Sequence variants of a minibinder against methionyl-tRNA formyltransferase

The binder covered an exposed β-strand and the adjacent helical surface of methionyl-tRNA formyltransferase from Lactobacillales. In the starting design, a 76-residue minibinder, the third strand paired with this target strand through backbone hydrogen bonds, while the binder helix lay against a mixture of nonpolar and charged side chains. All structures and binding outcomes described here were computed, not measured.

Target sequence: MDFAVNVHASLLPKHRGGAPIHYALIQGDEEAGVTIMEMVKEMDAGDMISRRSIPITDEDNVGTLFEKLAIVGRDLLLDTLPGYLAGEIQPEPQDPSQVTFSPNIKPEEEKLDWNKTNRQLFNQIRGMNPWPVAHTFLKEDRFKIYEALPVEGQGAPGEILSIGKKELIVATAEGALSLKQVQPAGKPKMDITSFLNGVGRTLTVGERFGD

Starting binder sequence: MKIAAIFDGIFKGYKLRMLLDADNGTIGVFIRRTEEDPSELDHTIEYSEEAKNPELRRFFEDILEALIEAIEKAAQ

Folding the sequences together gives this model.
Amino acid sequence: MDFAVNVHASLLPKHRGGAPIHYALIQGDEEAGVTIMEMVKEMDAGDMISRRSIPITDEDNVGTLFEKLAIVGRDLLLDTLPGYLAGEIQPEPQDPSQVTFSPNIKPEEEKLDWNKTNRQLFNQIRGMNPWPVAHTFLKEDRFKIYEALPVEGQGAPGEILSIGKKELIVATAEGALSLKQVQPAGKPKMDITSFLNGVGRTLTVGERFGD
Amino acid sequence: MKIAAIFDGIFKGYKLRMLLDADNGTIGVFIRRTEEDPSELDHTIEYSEEAKNPELRRFFEDILEALIEAIEKAAQ
Repeated sequence: MDFAVNVHASLLPKHRGGAPIHYALIQGDEEAGVTIMEMVKEMDAGDMISRRSIPITDEDNVGTLFEKLAIVGRDLLLDTLPGYLAGEIQPEPQDPSQVTFSPNIKPEEEKLDWNKTNRQLFNQIRGMNPWPVAHTFLKEDRFKIYEALPVEGQGAPGEILSIGKKELIVATAEGALSLKQVQPAGKPKMDITSFLNGVGRTLTVGERFGD
Repeated sequence: MKIAAIFDGIFKGYKLRMLLDADNGTIGVFIRRTEEDPSELDHTIEYSEEAKNPELRRFFEDILEALIEAIEKAAQ
């Protein structure tokens, strides 16, 4: 008897495709998980053998969630496979009405749109950290953002609202983001303090990210 | 699809293969019965450049450990 299964990092039928962990974060899902399913020709469409979920917290990004889901996948496979090989588990078809797709992230999706809410941009930023990394523009140069936190604030989308010793706050359509880790064009990744003391020392309140 | 790791093995009457897709961390697991029955795992693992990512390598190795343990249980 031949068996072929996939260990897939989503709670199928949600997030078929190549970027399930990214999209769980980007879309602000409350849970992530692993599904073990039978292998079929159609991508991620096989009958589901077992699933296991974990919560997504505000501390998660792609890297941390990947690590957590590897442990979940290990434990789930160990718990599932002996019974499956013994014919004790009946796989269940995926409900076609619940299917969603999470294709590989395209380069244009990496650009931040400051006309979104702080929560949406927070999810986009963490959902692309450590790869492929979300970006915006500052003075016409590409500006990568690895970490930002939602905070209160009000202003024009992309407008710098506050600059402190360890603080750079930028308005979104609703609320604001406090930038924590960034990478200016041609420079290494750095914390916001290092940025403000160096490359960013000439920034002023009212200047605008984006475009 | 980029294959970051390939495991091929024979253990307790099973022929086993695992493939790690580096792009999304998905692992394919292939299992078949065989008349070959070494008492210890007889295997090879090949890693590509993409498997230098320690998180992906740990994921693959954790799943492999689970596979071998599960095969041991199934063979009893």

Each candidate was made from, and compared with, the best design up to that point, termed the parent sequence. All edits refer to binder positions.

The first candidate carried p.Ile31Leu. Binder Ile31 paired with the backbone of target Phe3 and rested against Phe3, Leu81 and Leu85. The edit was predicted to compromise affinity for the target and was not kept. Leucine preserved the interactions with Phe3 but lost both target leucines, suggesting that branched isoleucine better fitted the junction of strand and helix.

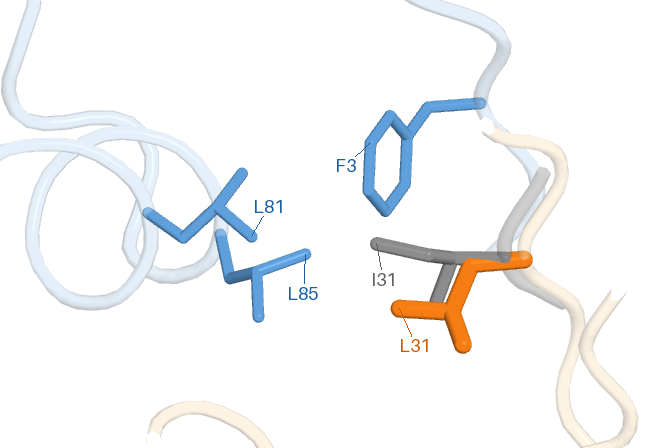
The p.Ile31Leu edit beside target Phe3, Leu81 and Leu85, with the old side chain in gray, the new one in orange and target residues in blue. Each close-up shows one of several predicted models, with close polar atoms joined by dashes; the description keeps to bonds found in a majority of the models.

In the binder helix, p.Ala70Lys replaced an alanine that contacted target Leu81 and Pro82. In the prediction, this made the design bind far worse. The lysine lay against target Leu78 instead, and binder Ile31, Glu69 and Lys73 each lost a contact. A long, charged side chain probably suited this close nonpolar approach poorly.

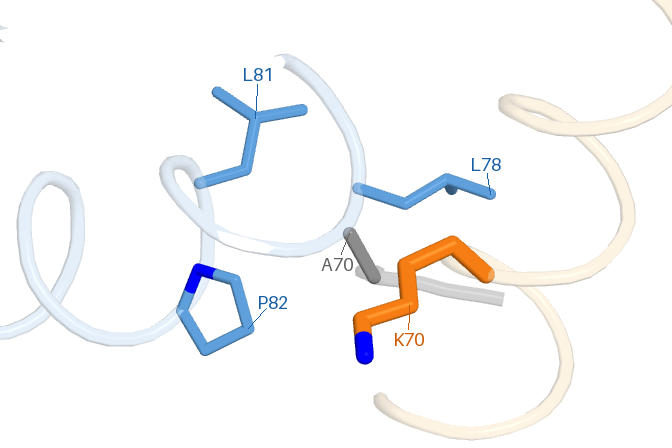
The p.Ala70Lys edit with target Leu78, Leu81 and Pro82.

The edit p.Ile27Val shortened a strand residue whose backbone was hydrogen-bonded to that of target Val7. The variant behaved in the model as a binder equivalent to the parent sequence, which was retained. The pairing persisted, as expected of an interaction made by the main chain.

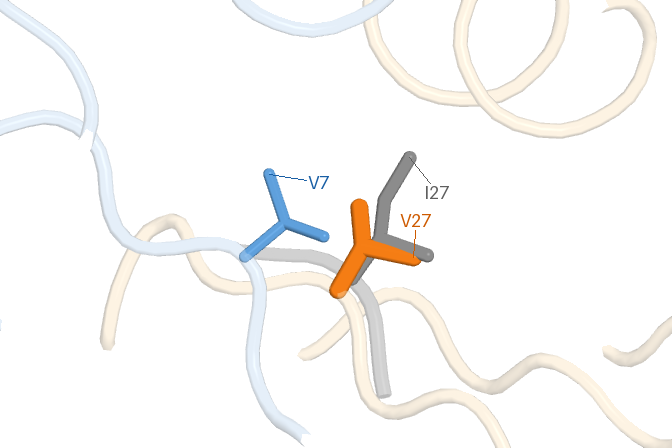
The p.Ile27Val edit with target Val7.

Further along the strand, p.Phe30Asp removed a ring that lay against target Ala4 and Met39. The edit lowered predicted affinity. Aspartate only grazed target Phe3 and Ala4 and did not reach Met39, so the likely cost was the exchange of nonpolar cover for a short, charged group.

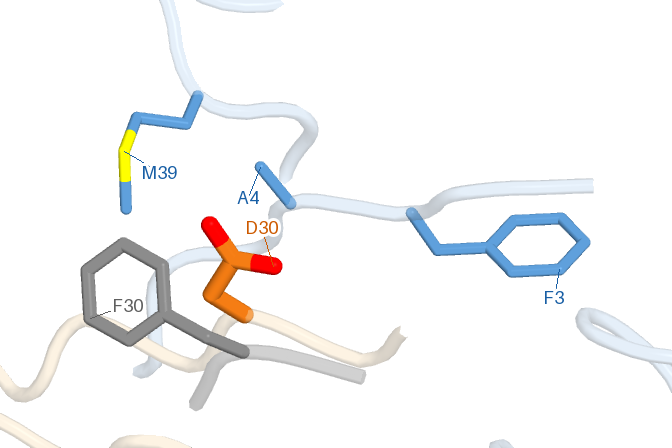
The p.Phe30Asp edit with target Phe3, Ala4 and Met39.

The next candidate, p.Ala66Trp, enlarged a helix residue seated against target Arg74 and Leu77. This change was computed to make the design bind much worse. Tryptophan kept the contact with Arg74 but lost Leu77, which suggested that there was little room for a large ring between the two helices.

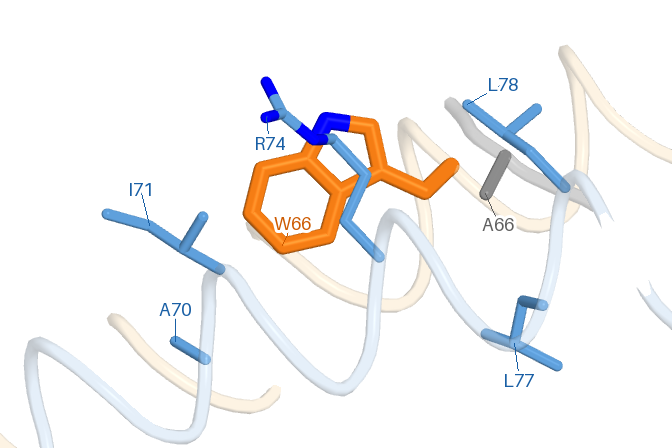
The p.Ala66Trp edit with target Ala70, Ile71, Arg74, Leu77 and Leu78.

The pair p.Ile63Tyr/p.Ala70Trp replaced an isoleucine touching target Gly73 and Arg74 and the alanine touching target Leu81 and Pro82. The variant was modelled as a compromised binder. Tyrosine added target Val7, and tryptophan met target Leu81 and Leu85, but binder Ile31 lost those same leucines and binder Glu69 lost target Leu78. The tryptophan may have displaced existing packing, although the effects of the two edits were not separated.

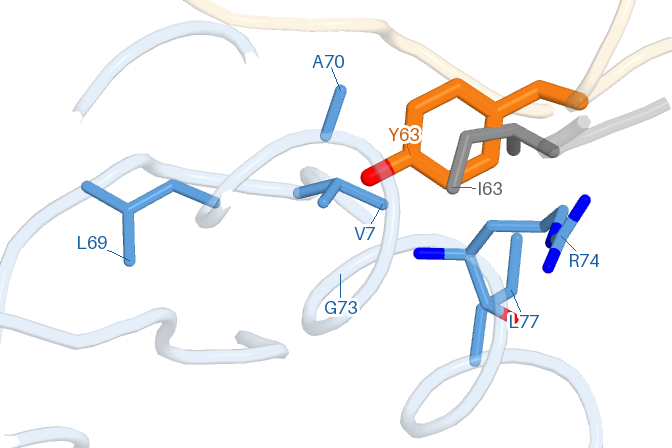
The p.Ile63Tyr edit with target Val7, Leu69, Ala70, Gly73, Arg74 and Leu77.

The edit p.Ala70Met put a flexible, uncharged side chain in place of the same alanine, beside target Leu81 and Pro82. It was predicted to reduce affinity. Methionine reached target Met1, Phe3 and Leu81, and new contacts formed elsewhere, yet binder Ile31 and Glu69 again lost their leucine partners. Every larger residue tried at binder position 70 was accompanied by disturbed packing at these neighbours, pointing to size as a shared problem.

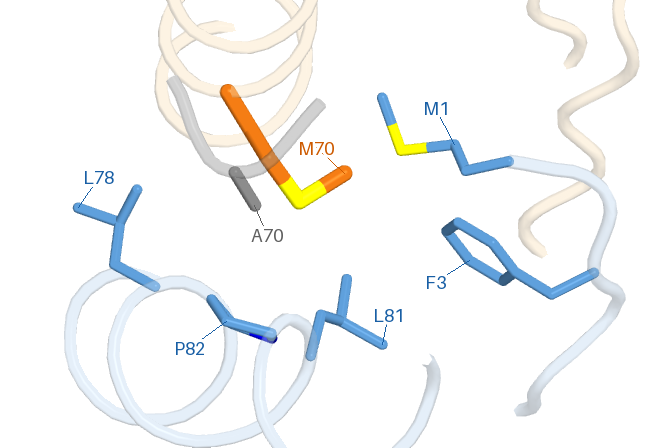
The p.Ala70Met edit with target Met1, Phe3, Leu78, Leu81 and Pro82.

A charge reversal, p.Glu65Lys, altered a residue that formed a salt bridge with target Arg74. The resulting design was predicted to bind about as well as before, and the parent sequence stood. Lysine made no lasting contact with the target. The bridge apparently contributed little, as is common for ion pairs exposed to water.

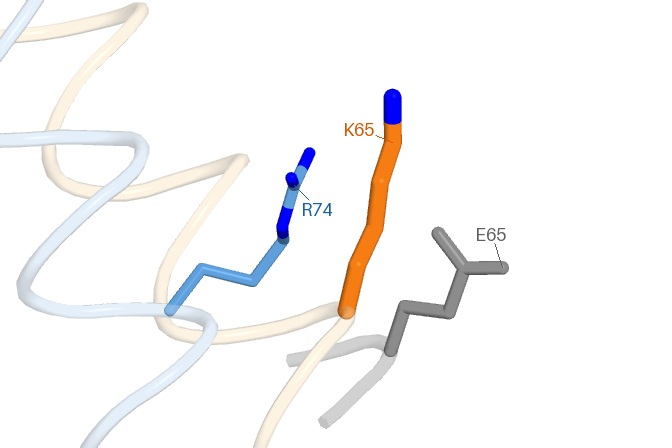
The p.Glu65Lys edit with target Arg74.

In p.Arg32Pro/p.Arg58Glu, the first arginine had rested against target Asp2 and the second had formed a salt bridge with target Glu67. The variant behaved computationally much like the parent sequence and was not adopted. Proline still touched Asp2, whereas the new glutamate had no stable partner and binder Lys73 lost target Pro82. This salt bridge also seemed dispensable, at least in this combination.

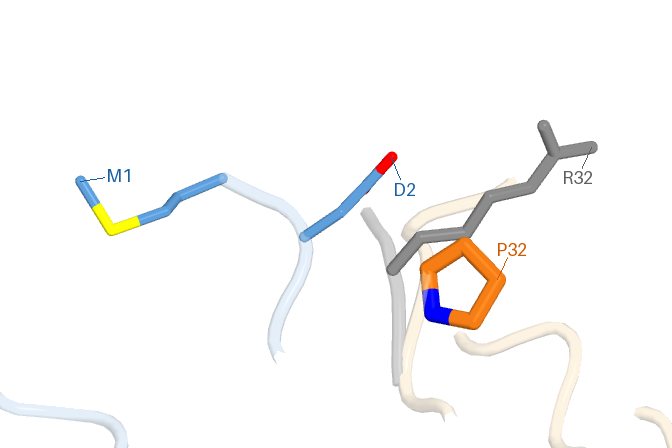
The p.Arg32Pro edit with target Met1 and Asp2.

The candidate p.Ile63Arg/p.Leu67Ile changed the isoleucine against target Gly73 and Arg74, together with a leucine that only skimmed target Leu77 and Leu81. The edits severely compromised predicted affinity. The binder could not be placed reliably on the target, so no new contacts could be assigned. Positive charge enclosed near target Arg74 was a plausible cause, but a contribution from p.Leu67Ile could not be excluded.

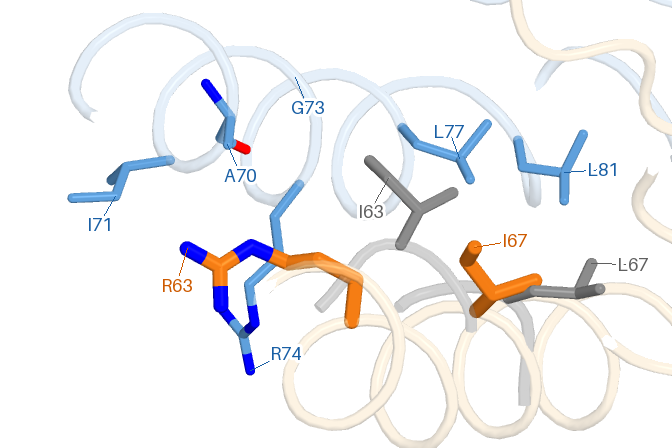
The p.Ile63Arg/p.Leu67Ile variant laid onto the pose of the parent sequence, with target Ala70, Ile71, Gly73, Arg74, Leu77 and Leu81.

The candidate p.Gly25Leu/p.Ile63Trp changed a strand glycine in marginal contact with target Val7, along with the isoleucine beside target Gly73 and Arg74. Together the edits were predicted to make the design bind better, and it became the parent sequence. Leucine reached target Ile21 and Phe66. Tryptophan lay against target Val7, Ala70, Gly73 and Arg74 and donated a hydrogen bond to the backbone of that alanine. Added nonpolar contact probably helped, though neither edit could be credited alone.

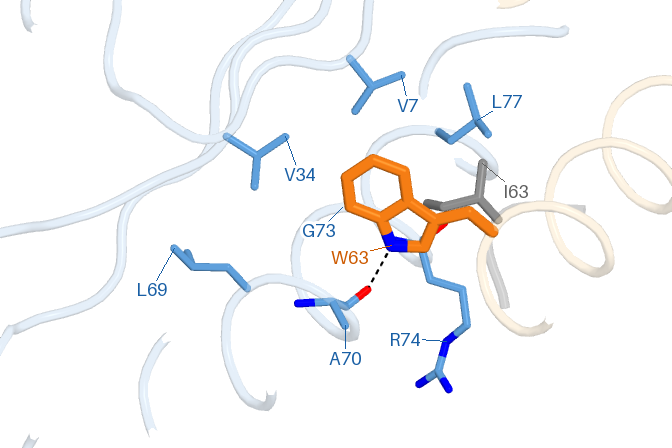
The p.Ile63Trp edit with target Val7, Val34, Leu69, Ala70, Gly73, Arg74 and Leu77.

The edit p.Thr26Gly removed a side chain that touched target Asn6 and hydrogen-bonded to target His8. The variant was modelled as roughly equivalent to the parent sequence and was not carried forward. Glycine merely brushed target Val7, while binder Ile27 and Ile31 gained packing against target Val7 and Phe3, respectively. These gains may have offset the loss.

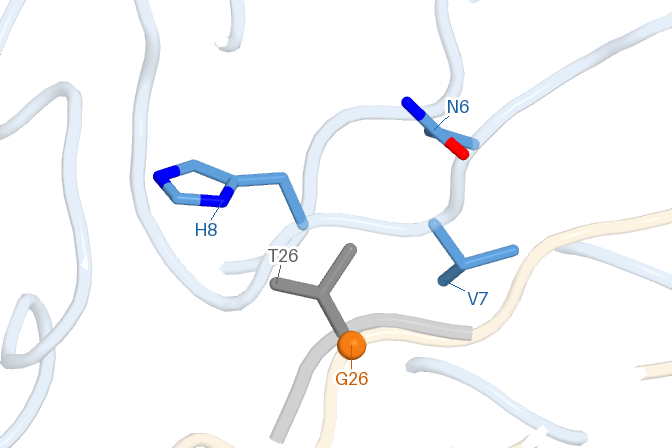
The p.Thr26Gly edit with target Asn6, Val7 and His8.

With p.Trp63Asn, a small polar residue replaced the ring that spanned target Val7, Ala70, Gly73 and Arg74. The edit sharply reduced computed affinity. No dependable arrangement of the complex emerged, leaving no contacts to explain the result. One possibility was that the amide was poorly tolerated at a largely nonpolar site.

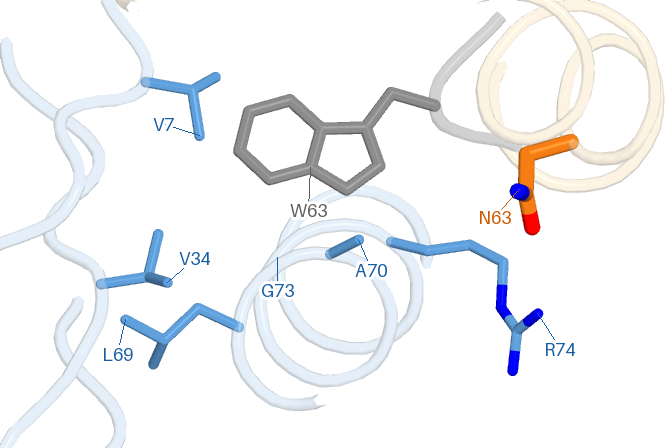
The p.Trp63Asn variant laid onto the pose of the parent sequence, with target Val7, Val34, Leu69, Ala70, Gly73 and Arg74.

With p.Trp63Ala, a methyl group replaced the same ring and its hydrogen bond to target Ala70. In the prediction, this made the design bind better, and the candidate became the parent sequence. Alanine made only glancing contact with target Arg74 and Leu77. However, binder Asn24 gained a backbone hydrogen bond to target His8, packing against target Gly17 and a hydrogen bond to target Asp44. A small nonpolar residue may have let the binder settle so that this loop engaged. The result also implied that the asparagine variant had suffered from polarity more than from lost bulk.

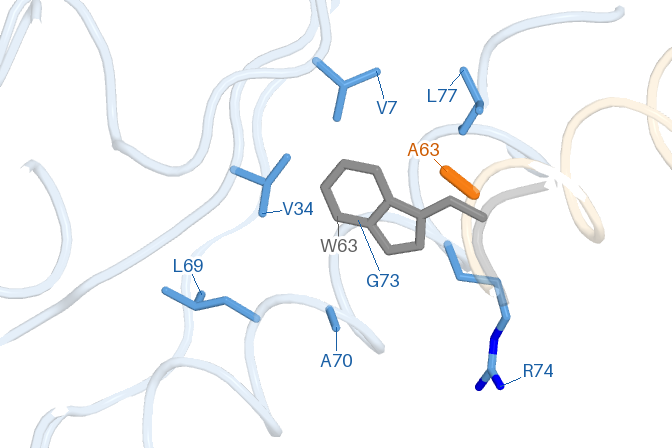
The p.Trp63Ala edit with target Val7, Val34, Leu69, Ala70, Gly73, Arg74 and Leu77.

The pair p.Leu67Trp/p.Lys73Leu altered the leucine lying loosely by target Leu77 and Leu81 and a lysine that now rested on target Leu78. The variant behaved in the model as a severely compromised binder. Tryptophan contacted target Phe3, Val5, Leu77 and Leu81, while the new leucine found no consistent partner. Binder Asn24 lost target Gly17 and Asp44, and binder Ile31 exchanged target Leu81 for Phe3. The ring may have wedged the surfaces out of position, but the edits were not tested separately.

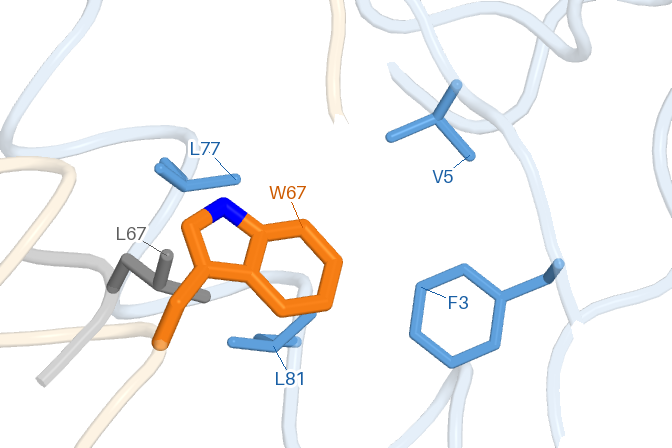
The p.Leu67Trp edit with target Phe3, Val5, Leu77 and Leu81.

The edit p.Ala66Phe replaced an alanine that, in this parent sequence, touched target Arg74, Leu77 and Leu78. It was predicted to weaken affinity greatly. Phenylalanine retained only Arg74, and binder Asn24 lost its interactions with target His8, Gly17 and Asp44. As with tryptophan at this position, the ring probably prevented a close approach of the helices.

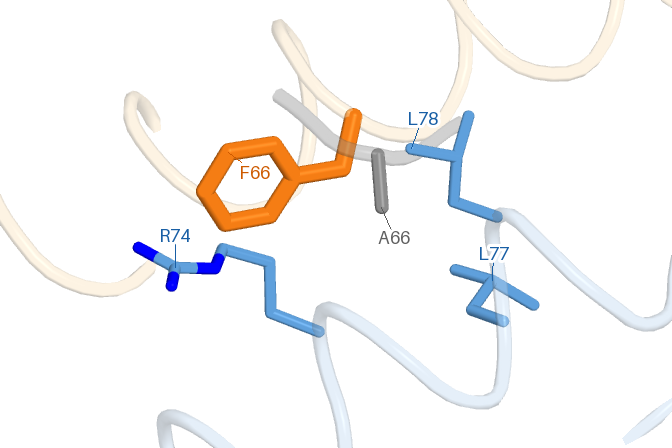
The p.Ala66Phe edit with target Arg74, Leu77 and Leu78.

Near the start of the binder helix, p.Glu55Tyr replaced a glutamate that lay against target Phe66 and Trp131 and had been close to target Glu67 in the starting design. The change was computed to make the design bind better and was kept. Tyrosine preserved both aromatic contacts and added target Gly63, Glu67 and Pro130, while binder Asp23 gained a backbone hydrogen bond to target Asn104. A neutral ring likely suited this aromatic patch and may also have relieved repulsion between like charges.

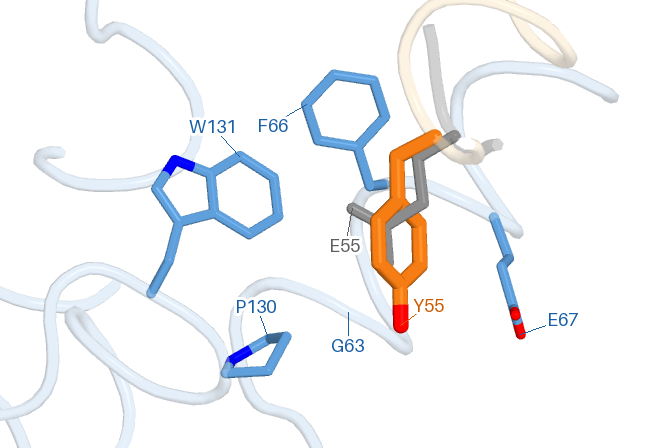
The p.Glu55Tyr edit with target Gly63, Phe66, Glu67, Pro130 and Trp131.

This candidate was the best overall and differed from the start by p.Gly25Leu/p.Glu55Tyr/p.Ile63Ala. Its predicted binding was far better than that of the starting design, and its interface was modelled with confidence.

Final binder sequence: MKIAAIFDGIFKGYKLRMLLDADNLTIGVFIRRTEEDPSELDHTIEYSEEAKNPYLRRFFEDALEALIEAIEKAAQ

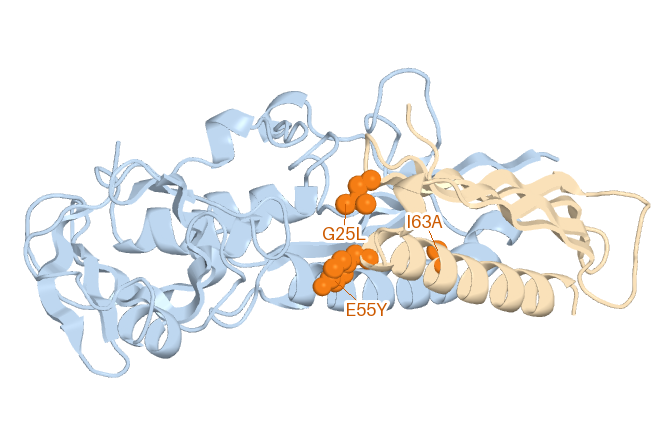
The whole final complex, with the target in pale blue, the binder in pale orange and the side chains that differ from the start as orange spheres.

Taken together, the predictions favored a binder that paired with target Val7, Val5 and Phe3 through the backbone of its residues 27, 29 and 31. On that binder strand, isoleucine was preferred to leucine at position 31 and phenylalanine to aspartate at position 30, while position 27 accepted isoleucine or valine. At one end of the interface, the favored design placed Tyr55 against target Phe66, Pro130 and Trp131, with its Asp23 and Asn24 hydrogen-bonded to the target. Binder Leu25 covered target Ile21 and Phe66, although its individual contribution was not isolated.

Along the rest of the binder helix, the predictions favored small nonpolar side chains, with alanine at positions 63, 66 and 70, and depended little on the salt bridges from positions 58 and 65. They disfavored aromatic rings at 66, larger residues at 70 and asparagine at 63, and, on the evidence of paired edits only, arginine at 63 and tryptophan at 67. Added bulk tended to be unfavorable when its new contacts came at the expense of those made by binder Ile31 or Asn24.